# Design review of a minibinder against an HTH iclR-type domain

The target is a bacterial HTH iclR-type domain-containing protein.

Target sequence: MSGAAVARVLNSLQEEGGLMGTDIAALTDVSKTTVHRWLTGKAAPQPKSELIISDLNYVVQKLRDYYKPENIRLWLHSRHPQLNGERAIDLIHENRTDEVLTIIARLDADAFV

Starting binder sequence: EEKVELEEKSETEYVAYYGNRELIFKKSYVEKLKDGEYLPVEPNIFLRNKDGNGEYSIIEFRKQ

The two are predicted to dock like this:
Amino acid sequence: MSGAAVARVLNSLQEEGGLMGTDIAALTDVSKTTVHRWLTGKAAPQPKSELIISDLNYVVQKLRDYYKPENIRLWLHSRHPQLNGERAIDLIHENRTDEVLTIIARLDADAFV
Amino acid sequence: EEKVELEEKSETEYVAYYGNRELIFKKSYVEKLKDGEYLPVEPNIFLRNKDGNGEYSIIEFRKQ
């Protein structure tokens, strides 16, 4: 992913997923300054960070069908019983994004009452 | 966001009354909630541990 492409994805995470630079920094295990440099195109993430960012973006795009940006951020940081009380954002950090996507698929199946 | 009281329903469950609904929570998941964290009950309904001092509230997201 190019530096411009990464910056574009990060901006989308903030605008569409409600995430702050501090959320992204924590997710990728880097400083806020490093995230700022990614956002401005002055640095590129390492491949590990790129994969995490890409996974988070995919999750955010799936959640947009159901929630507004501020609610997506809340959902990502919530303790989900379906994830054994873990936060979705933590699983994404741990390369367990498939488990997160599984519970999102259940939103399509649930009746909204 | 509406403040609620958690009442003991059984040895393993709390209950809260939200509007005309009865919402059931597994005690083990409520006890995992740190200060300010959320526990989903339904796709659009979340329990929040407001301050870690036993103050809870319900947040309901609008459907679509």

All structures and binding outcomes described here are computed predictions, and none has been measured in an experiment.

## The binder strand alongside target Arg79, and its surroundings

Variant 1 changes binder leucine 33 to aspartate and glutamine 64 to phenylalanine, and the calculation disfavors it relative to the starting design. Originally, Leu33 rests against target Arg79, while Gln64 only grazes target Tyr66. The variant cannot be placed reliably on the target, so there is no evidence that the new aspartate pairs with the arginine or that the new ring finds a partner. Neither edit is kept.

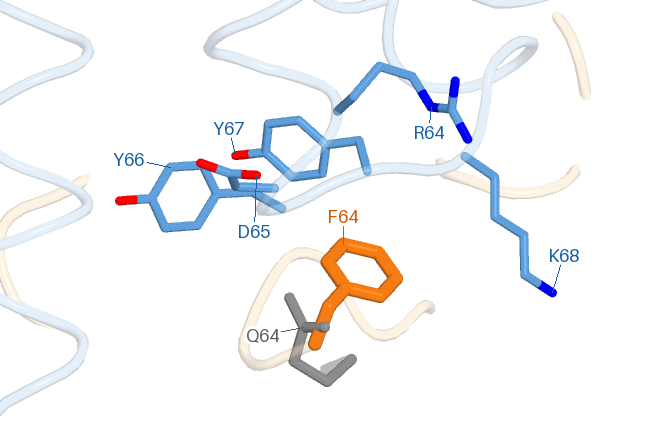
Binder glutamine 64 to phenylalanine, with the old side chain in gray, the new one in orange, and target residues Arg64 through Lys68 in blue. Throughout, dashed lines are the polar contacts of just the one model drawn; only those that persist from model to model count as bonds in the text.

Variant 2 changes binder proline 40 to valine and is favored by the calculation. Pro40 sits in the binder's fourth strand, against target His80 and Pro81. Valine keeps the His80 contact and forms a main-chain hydrogen bond with the backbone of target Arg79. Proline has no amide hydrogen to donate, so supplying one is a likely source of the gain.

Nearby, binder Lys32 now meets target Gly85 and binder Leu39 meets target Arg79, while binder Glu37 loses its packing against that arginine but keeps their salt bridge. This becomes the best design so far.

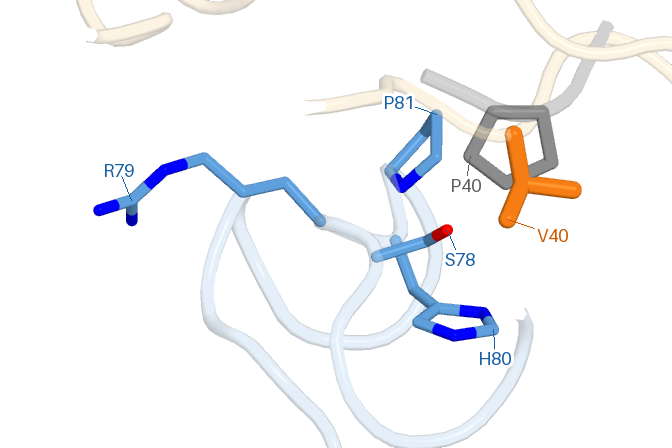
Binder proline 40 to valine, beside target Ser78, Arg79, His80 and Pro81.

In variant 3, binder tyrosine 38 to leucine leaves the calculation about indifferent. Like tyrosine, leucine lies against target Leu74 and Ser78 and makes a backbone hydrogen bond with target Arg79, although binder Lys32 loses touch with target Gly85. The aromatic ring and hydroxyl therefore seem dispensable at this strand position when another hydrophobic side chain covers the same patch. Tyr38 stays.

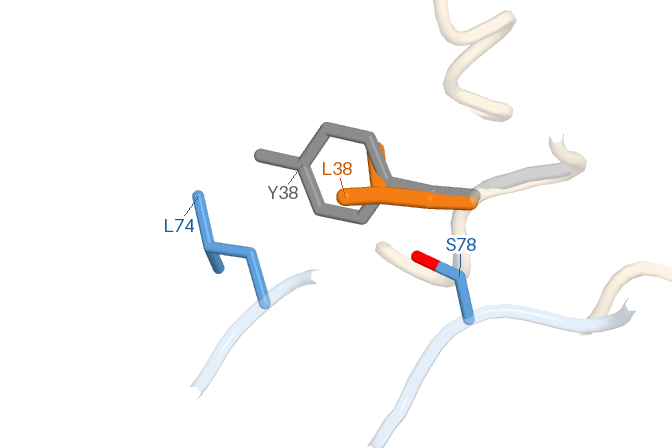
Binder tyrosine 38 to leucine, with target Leu74 and Ser78.

Variant 4 combines binder glutamate 37 to glutamine with leucine 39 to valine. The calculation strongly disfavors the pair. In the best design so far, Glu37 forms a salt bridge with target Arg79, and Leu39 touches target Arg79 and Pro81. Removing the charge and shortening the hydrophobic side chain could each loosen this region, but the variant yields no dependable bound structure to examine. Both edits are dropped.

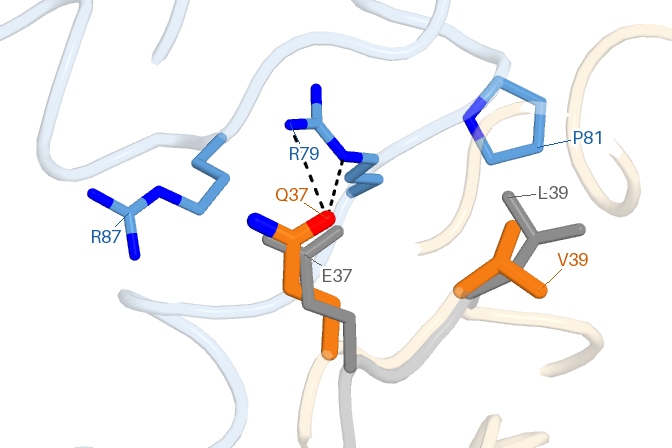
Binder leucine 39 to valine and glutamate 37 to glutamine, near target Arg79, Pro81 and Arg87.

Variant 5, with binder tyrosine 29 to aspartate and leucine 39 to methionine, is favored by the calculation. From the binder's first helix, Tyr29 covers target Pro81, Asn84 and Gly85, whereas the smaller aspartate reaches only Pro81. Met39 also rests on that proline, without leucine's contact with target Arg79.

Binder Leu33 leaves Arg79 too, and binder Lys32 gains a hydrogen bond to it involving the backbone. The target loop may settle better against this rearranged surface, though neither edit can be credited alone. Both are carried forward.

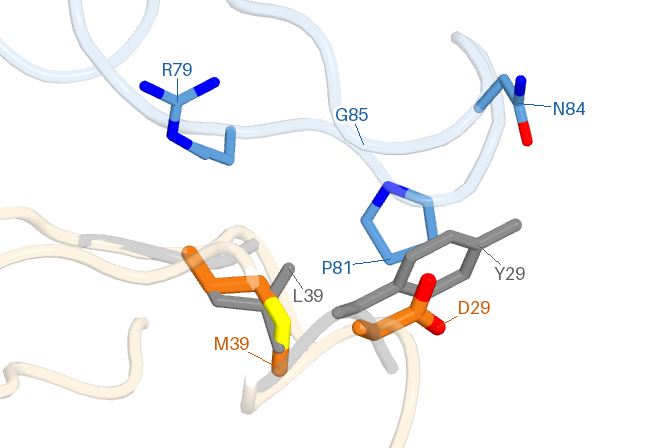
Binder tyrosine 29 to aspartate and leucine 39 to methionine, with target Arg79, Pro81, Asn84 and Gly85.

## The target helix at Leu74 and the adjoining loop

Variant 6 changes binder phenylalanine 46 to tyrosine and phenylalanine 61 to methionine, and is heavily disfavored. Phe46, in the fifth strand, lies against target Leu74, Trp75 and Ser78, and the loop residue Phe61 covers target Asn71 and Leu74. A hydroxyl may be hard to bury in this largely nonpolar patch, and methionine lacks the ring's flat face. With the variant's placement uncertain, these remain guesses, and neither edit is retained.

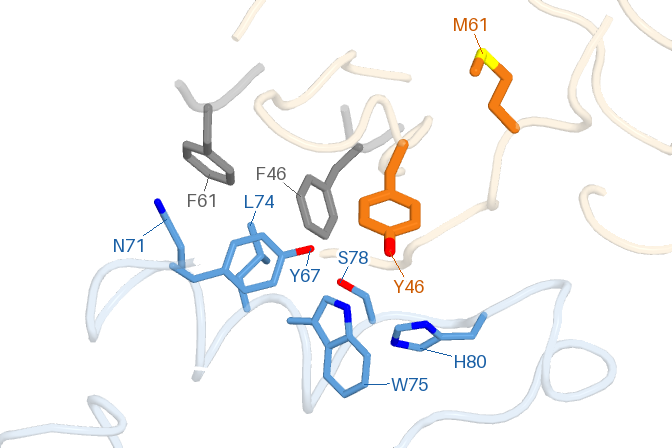
Binder phenylalanine 46 to tyrosine and phenylalanine 61 to methionine, overlaid on the earlier design's pose near target Tyr67, Asn71, Leu74, Trp75 and Ser78.

Binder lysine 34 to glutamine and methionine 39 to alanine make up variant 7, which the calculation disfavors by a wide margin. Gln34 removes a positive charge close to target Arg79, which should in principle ease repulsion. Ala39, however, no longer reaches target Pro81 and only brushes target Ser78 and Arg79. Losing the cover over the proline is the more plausible cost, even though binder Leu33 regains contact with Arg79. The pair is set aside.

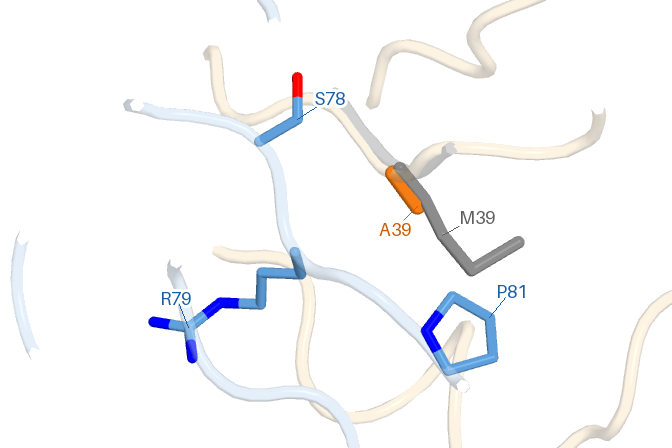
Binder methionine 39 to alanine, beside target Ser78, Arg79 and Pro81.

Variant 8 pairs binder glutamate 37 to valine with phenylalanine 46 to tyrosine. It is strongly disfavored and is not kept. Valine cannot form the salt bridge with target Arg79, and tyrosine adds a polar group to the ring that meets target Leu74, Trp75 and Ser78. No trustworthy complex emerges. Tyr46 is shared with variant 6, but its companion edits prevent a verdict on it alone.

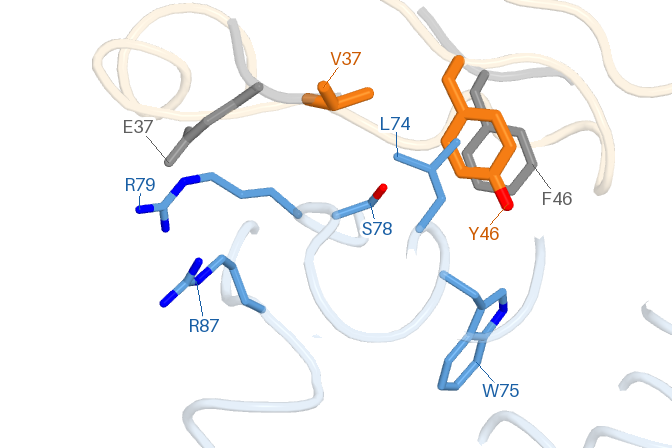
Binder phenylalanine 46 to tyrosine and glutamate 37 to valine, with target Leu74, Trp75, Ser78, Arg79 and Arg87.

In variant 9, binder lysine 32 to glycine comes with methionine 39 to phenylalanine, and the calculation weighs heavily against the result. Lys32 makes hydrogen bonds to target Arg79 and the backbone of target Asn84, whereas glycine has only a faint contact with Arg79 and may also destabilize the binder helix. Phe39 still covers target Pro81 and adds Arg79. The visible losses thus point to position 32, without clearing the bulkier ring. Both edits are discarded.

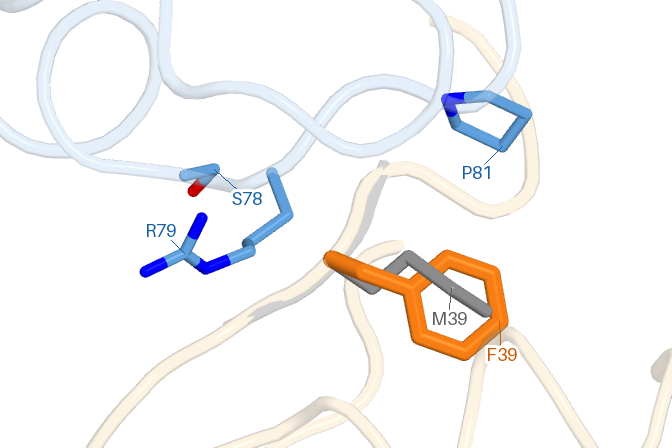
Binder methionine 39 to phenylalanine, near target Ser78, Arg79 and Pro81.

## From target Arg79 to the patch at Tyr67 and Leu107

Variant 10 changes binder glutamate 37 to tryptophan and proline 43 to isoleucine. The calculation sharply disfavors it. Pro43 sits in a loop, touching target Leu107 and making a backbone hydrogen bond to target Tyr67. The edits remove both that loop's proline constraint and the charge that pairs with target Arg79. The new binding arrangement is too uncertain to interpret, and the best design so far stands.

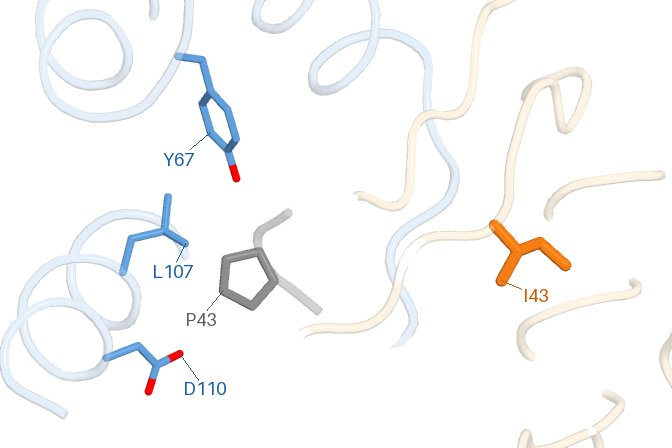
Binder proline 43 to isoleucine, superimposed on the earlier design's pose with target Tyr67, Leu107 and Asp110.

Variant 11 introduces binder methionine 39 to isoleucine and valine 40 to asparagine, and is disfavored. Asn40 preserves the backbone bond with target Arg79 and the contact with target His80, while Ile39 touches target Arg79 and Pro81. Binder Lys32 and Tyr38 gain packing against target Arg79 and Ser78, respectively, but binder Asp29 leaves Pro81. These contacts do not clearly explain the decline, although asparagine's weaker preference for strands might contribute. Met39 and Val40 remain.

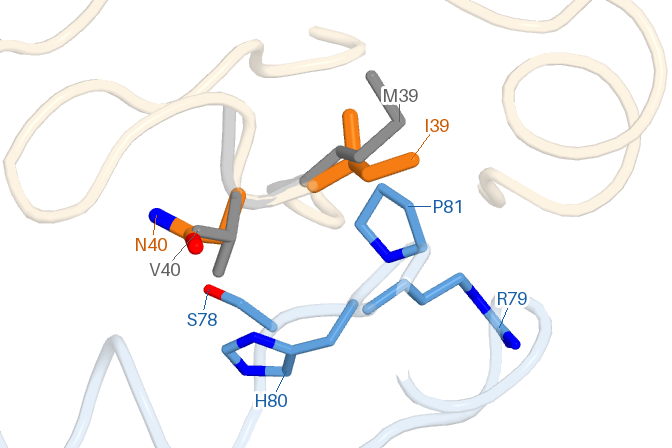
Binder valine 40 to asparagine and methionine 39 to isoleucine, along target Ser78 through Pro81.

With binder glutamate 37 to phenylalanine and proline 43 to lysine, variant 12 is greatly disfavored by the calculation. Phe37 merely skims target Arg79, and the salt bridge is gone. Lys43 keeps the contact with target Leu107 and the backbone bond to target Tyr67, and also reaches target Tyr66. The missing charge pair is the clearest loss, though a more flexible loop could matter too. Neither edit is adopted.

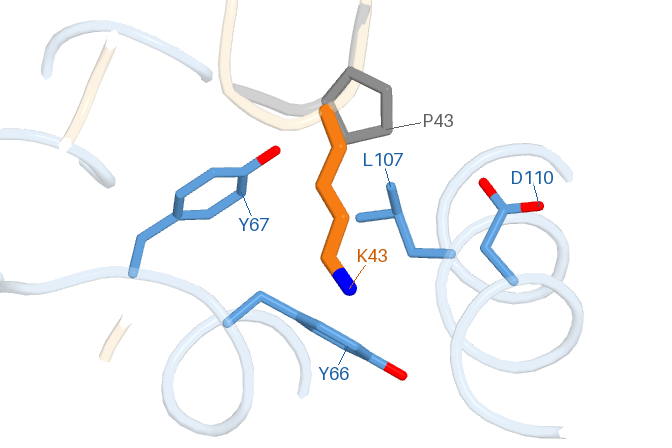
Binder proline 43 to lysine, with target Tyr66, Tyr67, Leu107 and Asp110.

Variant 13 changes binder glutamate 42 to glutamine and is neither favored nor disfavored to any clear degree. This fourth-strand position has no persistent target contact with either side chain, which probably explains why removing its charge matters so little. The best design so far keeps Glu42.

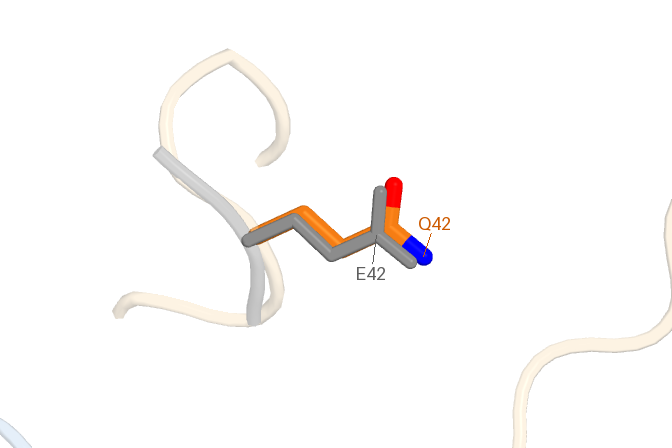
Binder glutamate 42 to glutamine, with no target residue near enough to be drawn.

Variant 14 takes binder glutamate 37 to glycine and proline 43 to alanine, a combination the calculation strongly disfavors. Glycine leaves no side chain to pair with target Arg79, and alanine offers less surface than proline to target Leu107. Both also give the backbone more freedom, which may make the binding shape harder to hold. The prediction does not settle on a credible complex, and the edits are dropped.

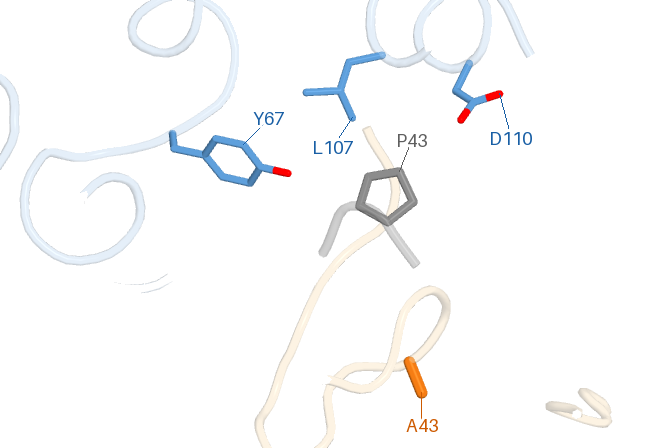
Binder proline 43 to alanine, laid over the earlier design's pose beside target Tyr67, Leu107 and Asp110.

In variant 15, binder glutamate 37 to aspartate accompanies methionine 39 to leucine. The pair is disfavored by a large margin. Asp37 still forms the salt bridge with target Arg79, Leu39 touches target Arg79 and Pro81, and binder Tyr38 gains contact with target Ser78, so the contacts do not account for the result. Because earlier designs accommodate Leu39, aspartate's shorter reach or poorer fit to a strand is a reasonable but unproven suspect. Neither edit is kept.

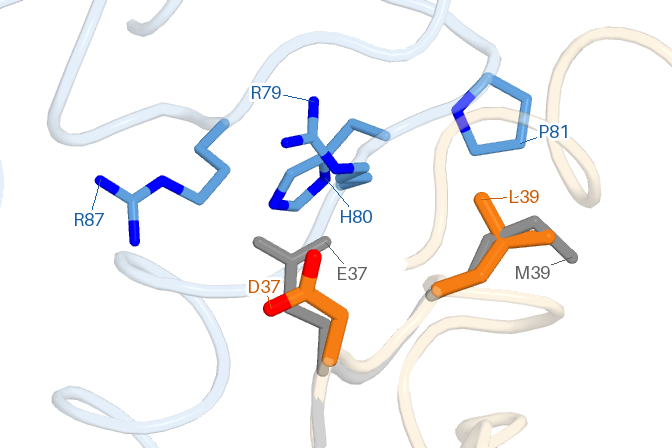
Binder methionine 39 to leucine and glutamate 37 to aspartate, near target Arg79, His80, Pro81 and Arg87.

## The binder's fifth strand and the loop leading into it

Variant 16 changes binder glutamate 1 to aspartate and phenylalanine 46 to isoleucine, and the calculation favors it. Position 1 has no lasting target contact before or after. Where Phe46 lies against target Leu74, Trp75 and Ser78, isoleucine only grazes Leu74 and Ser78.

Other binder residues gain contacts: Tyr38 with target Ser78, Ile59 with target Leu74, and Gln64 with target Lys68. A smaller side chain well suited to a strand may let these neighbors approach more closely, although its effect is not separated from that of Asp1. Both edits enter the best design so far.

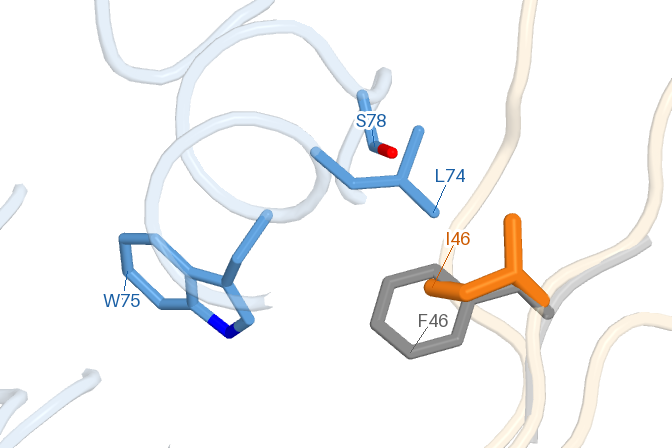
Binder phenylalanine 46 to isoleucine, facing target Leu74, Trp75 and Ser78.

Variant 17 makes the single edit of binder asparagine 44 to threonine and is heavily disfavored. Asn44 has only a marginal contact with target Tyr67, yet the threonine variant has no reliable position on the target. So slight a contact does not explain the effect. Asparagine can adopt turn conformations that are difficult for branched threonine, so it may be shaping this loop. Asn44 is retained.

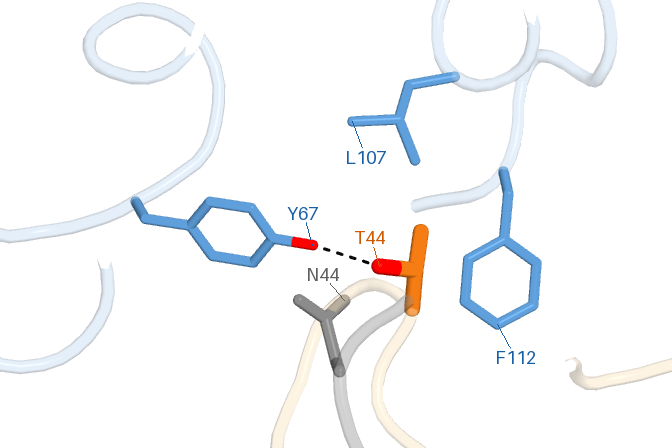
Binder asparagine 44 to threonine, with target Tyr67, Leu107 and Phe112.

Variant 18 combines binder proline 43 to aspartate with glutamate 60 to phenylalanine. The calculation strongly disfavors it. Asp43 keeps the backbone bond to target Tyr67 and the contact with target Leu107, but brings a negative charge close to target Asp110. Position 60, in the sixth strand, has no steady partner on the target in either form.

Elsewhere, binder Met39 shifts from target Pro81 to Arg79, binder Ile46 settles against target Leu74, and binder Gln64 gains a backbone hydrogen bond with target Tyr66. Repulsion and the lost Pro81 contact are plausible costs, though Phe60 could also affect the binder's fold. Neither edit is carried forward.

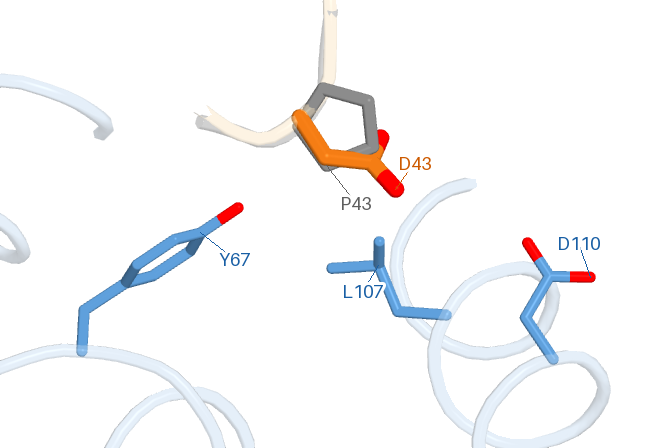
Binder proline 43 to aspartate, beside target Tyr67, Leu107 and Asp110.

## The whole interface

The best design overall is variant 16, which the calculation favors far above the start and models with a confident interface. It carries binder glutamate 1 to aspartate, tyrosine 29 to aspartate, leucine 39 to methionine, proline 40 to valine and phenylalanine 46 to isoleucine.

Final binder sequence: DEKVELEEKSETEYVAYYGNRELIFKKSDVEKLKDGEYMVVEPNIILRNKDGNGEYSIIEFRKQ

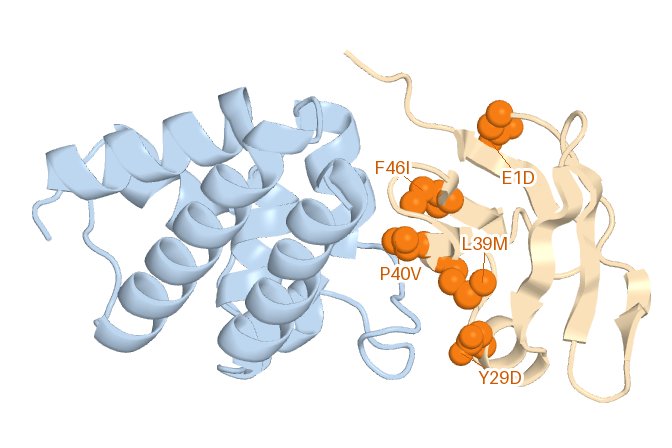
The whole final complex, with the target in pale blue, the binder in pale orange, and side chains that differ from the start as orange spheres.

The predictions favor a binder strand that pairs with the backbone of target Arg79 through positions 38 and 40. Valine in place of proline at 40 is the only gain traced to a single edit, while 38 accepts tyrosine or leucine. Around this pairing, the favored binder has Met39 and Asp29 against target Pro81, Lys32 hydrogen bonded to the same target loop, and Glu37 in a salt bridge with target Arg79. Every variant replacing Glu37 is strongly disfavored, even with aspartate, though each also carries another edit.

At the target helix around Leu74, the predictions favor hydrophobic coverage shared among binder Tyr38, Ile59 and Phe61, with a compact isoleucine at 46. Beside target Tyr67 and Leu107, they favor keeping the binder loop's Pro43 and Asn44.

The clearest binder edit to avoid is threonine at 44. On the less certain evidence of paired edits, the predictions also argue against glycine at 32, alanine at 39, tyrosine at 46, and replacing Pro43, including with an acidic side chain that would sit next to target Asp110.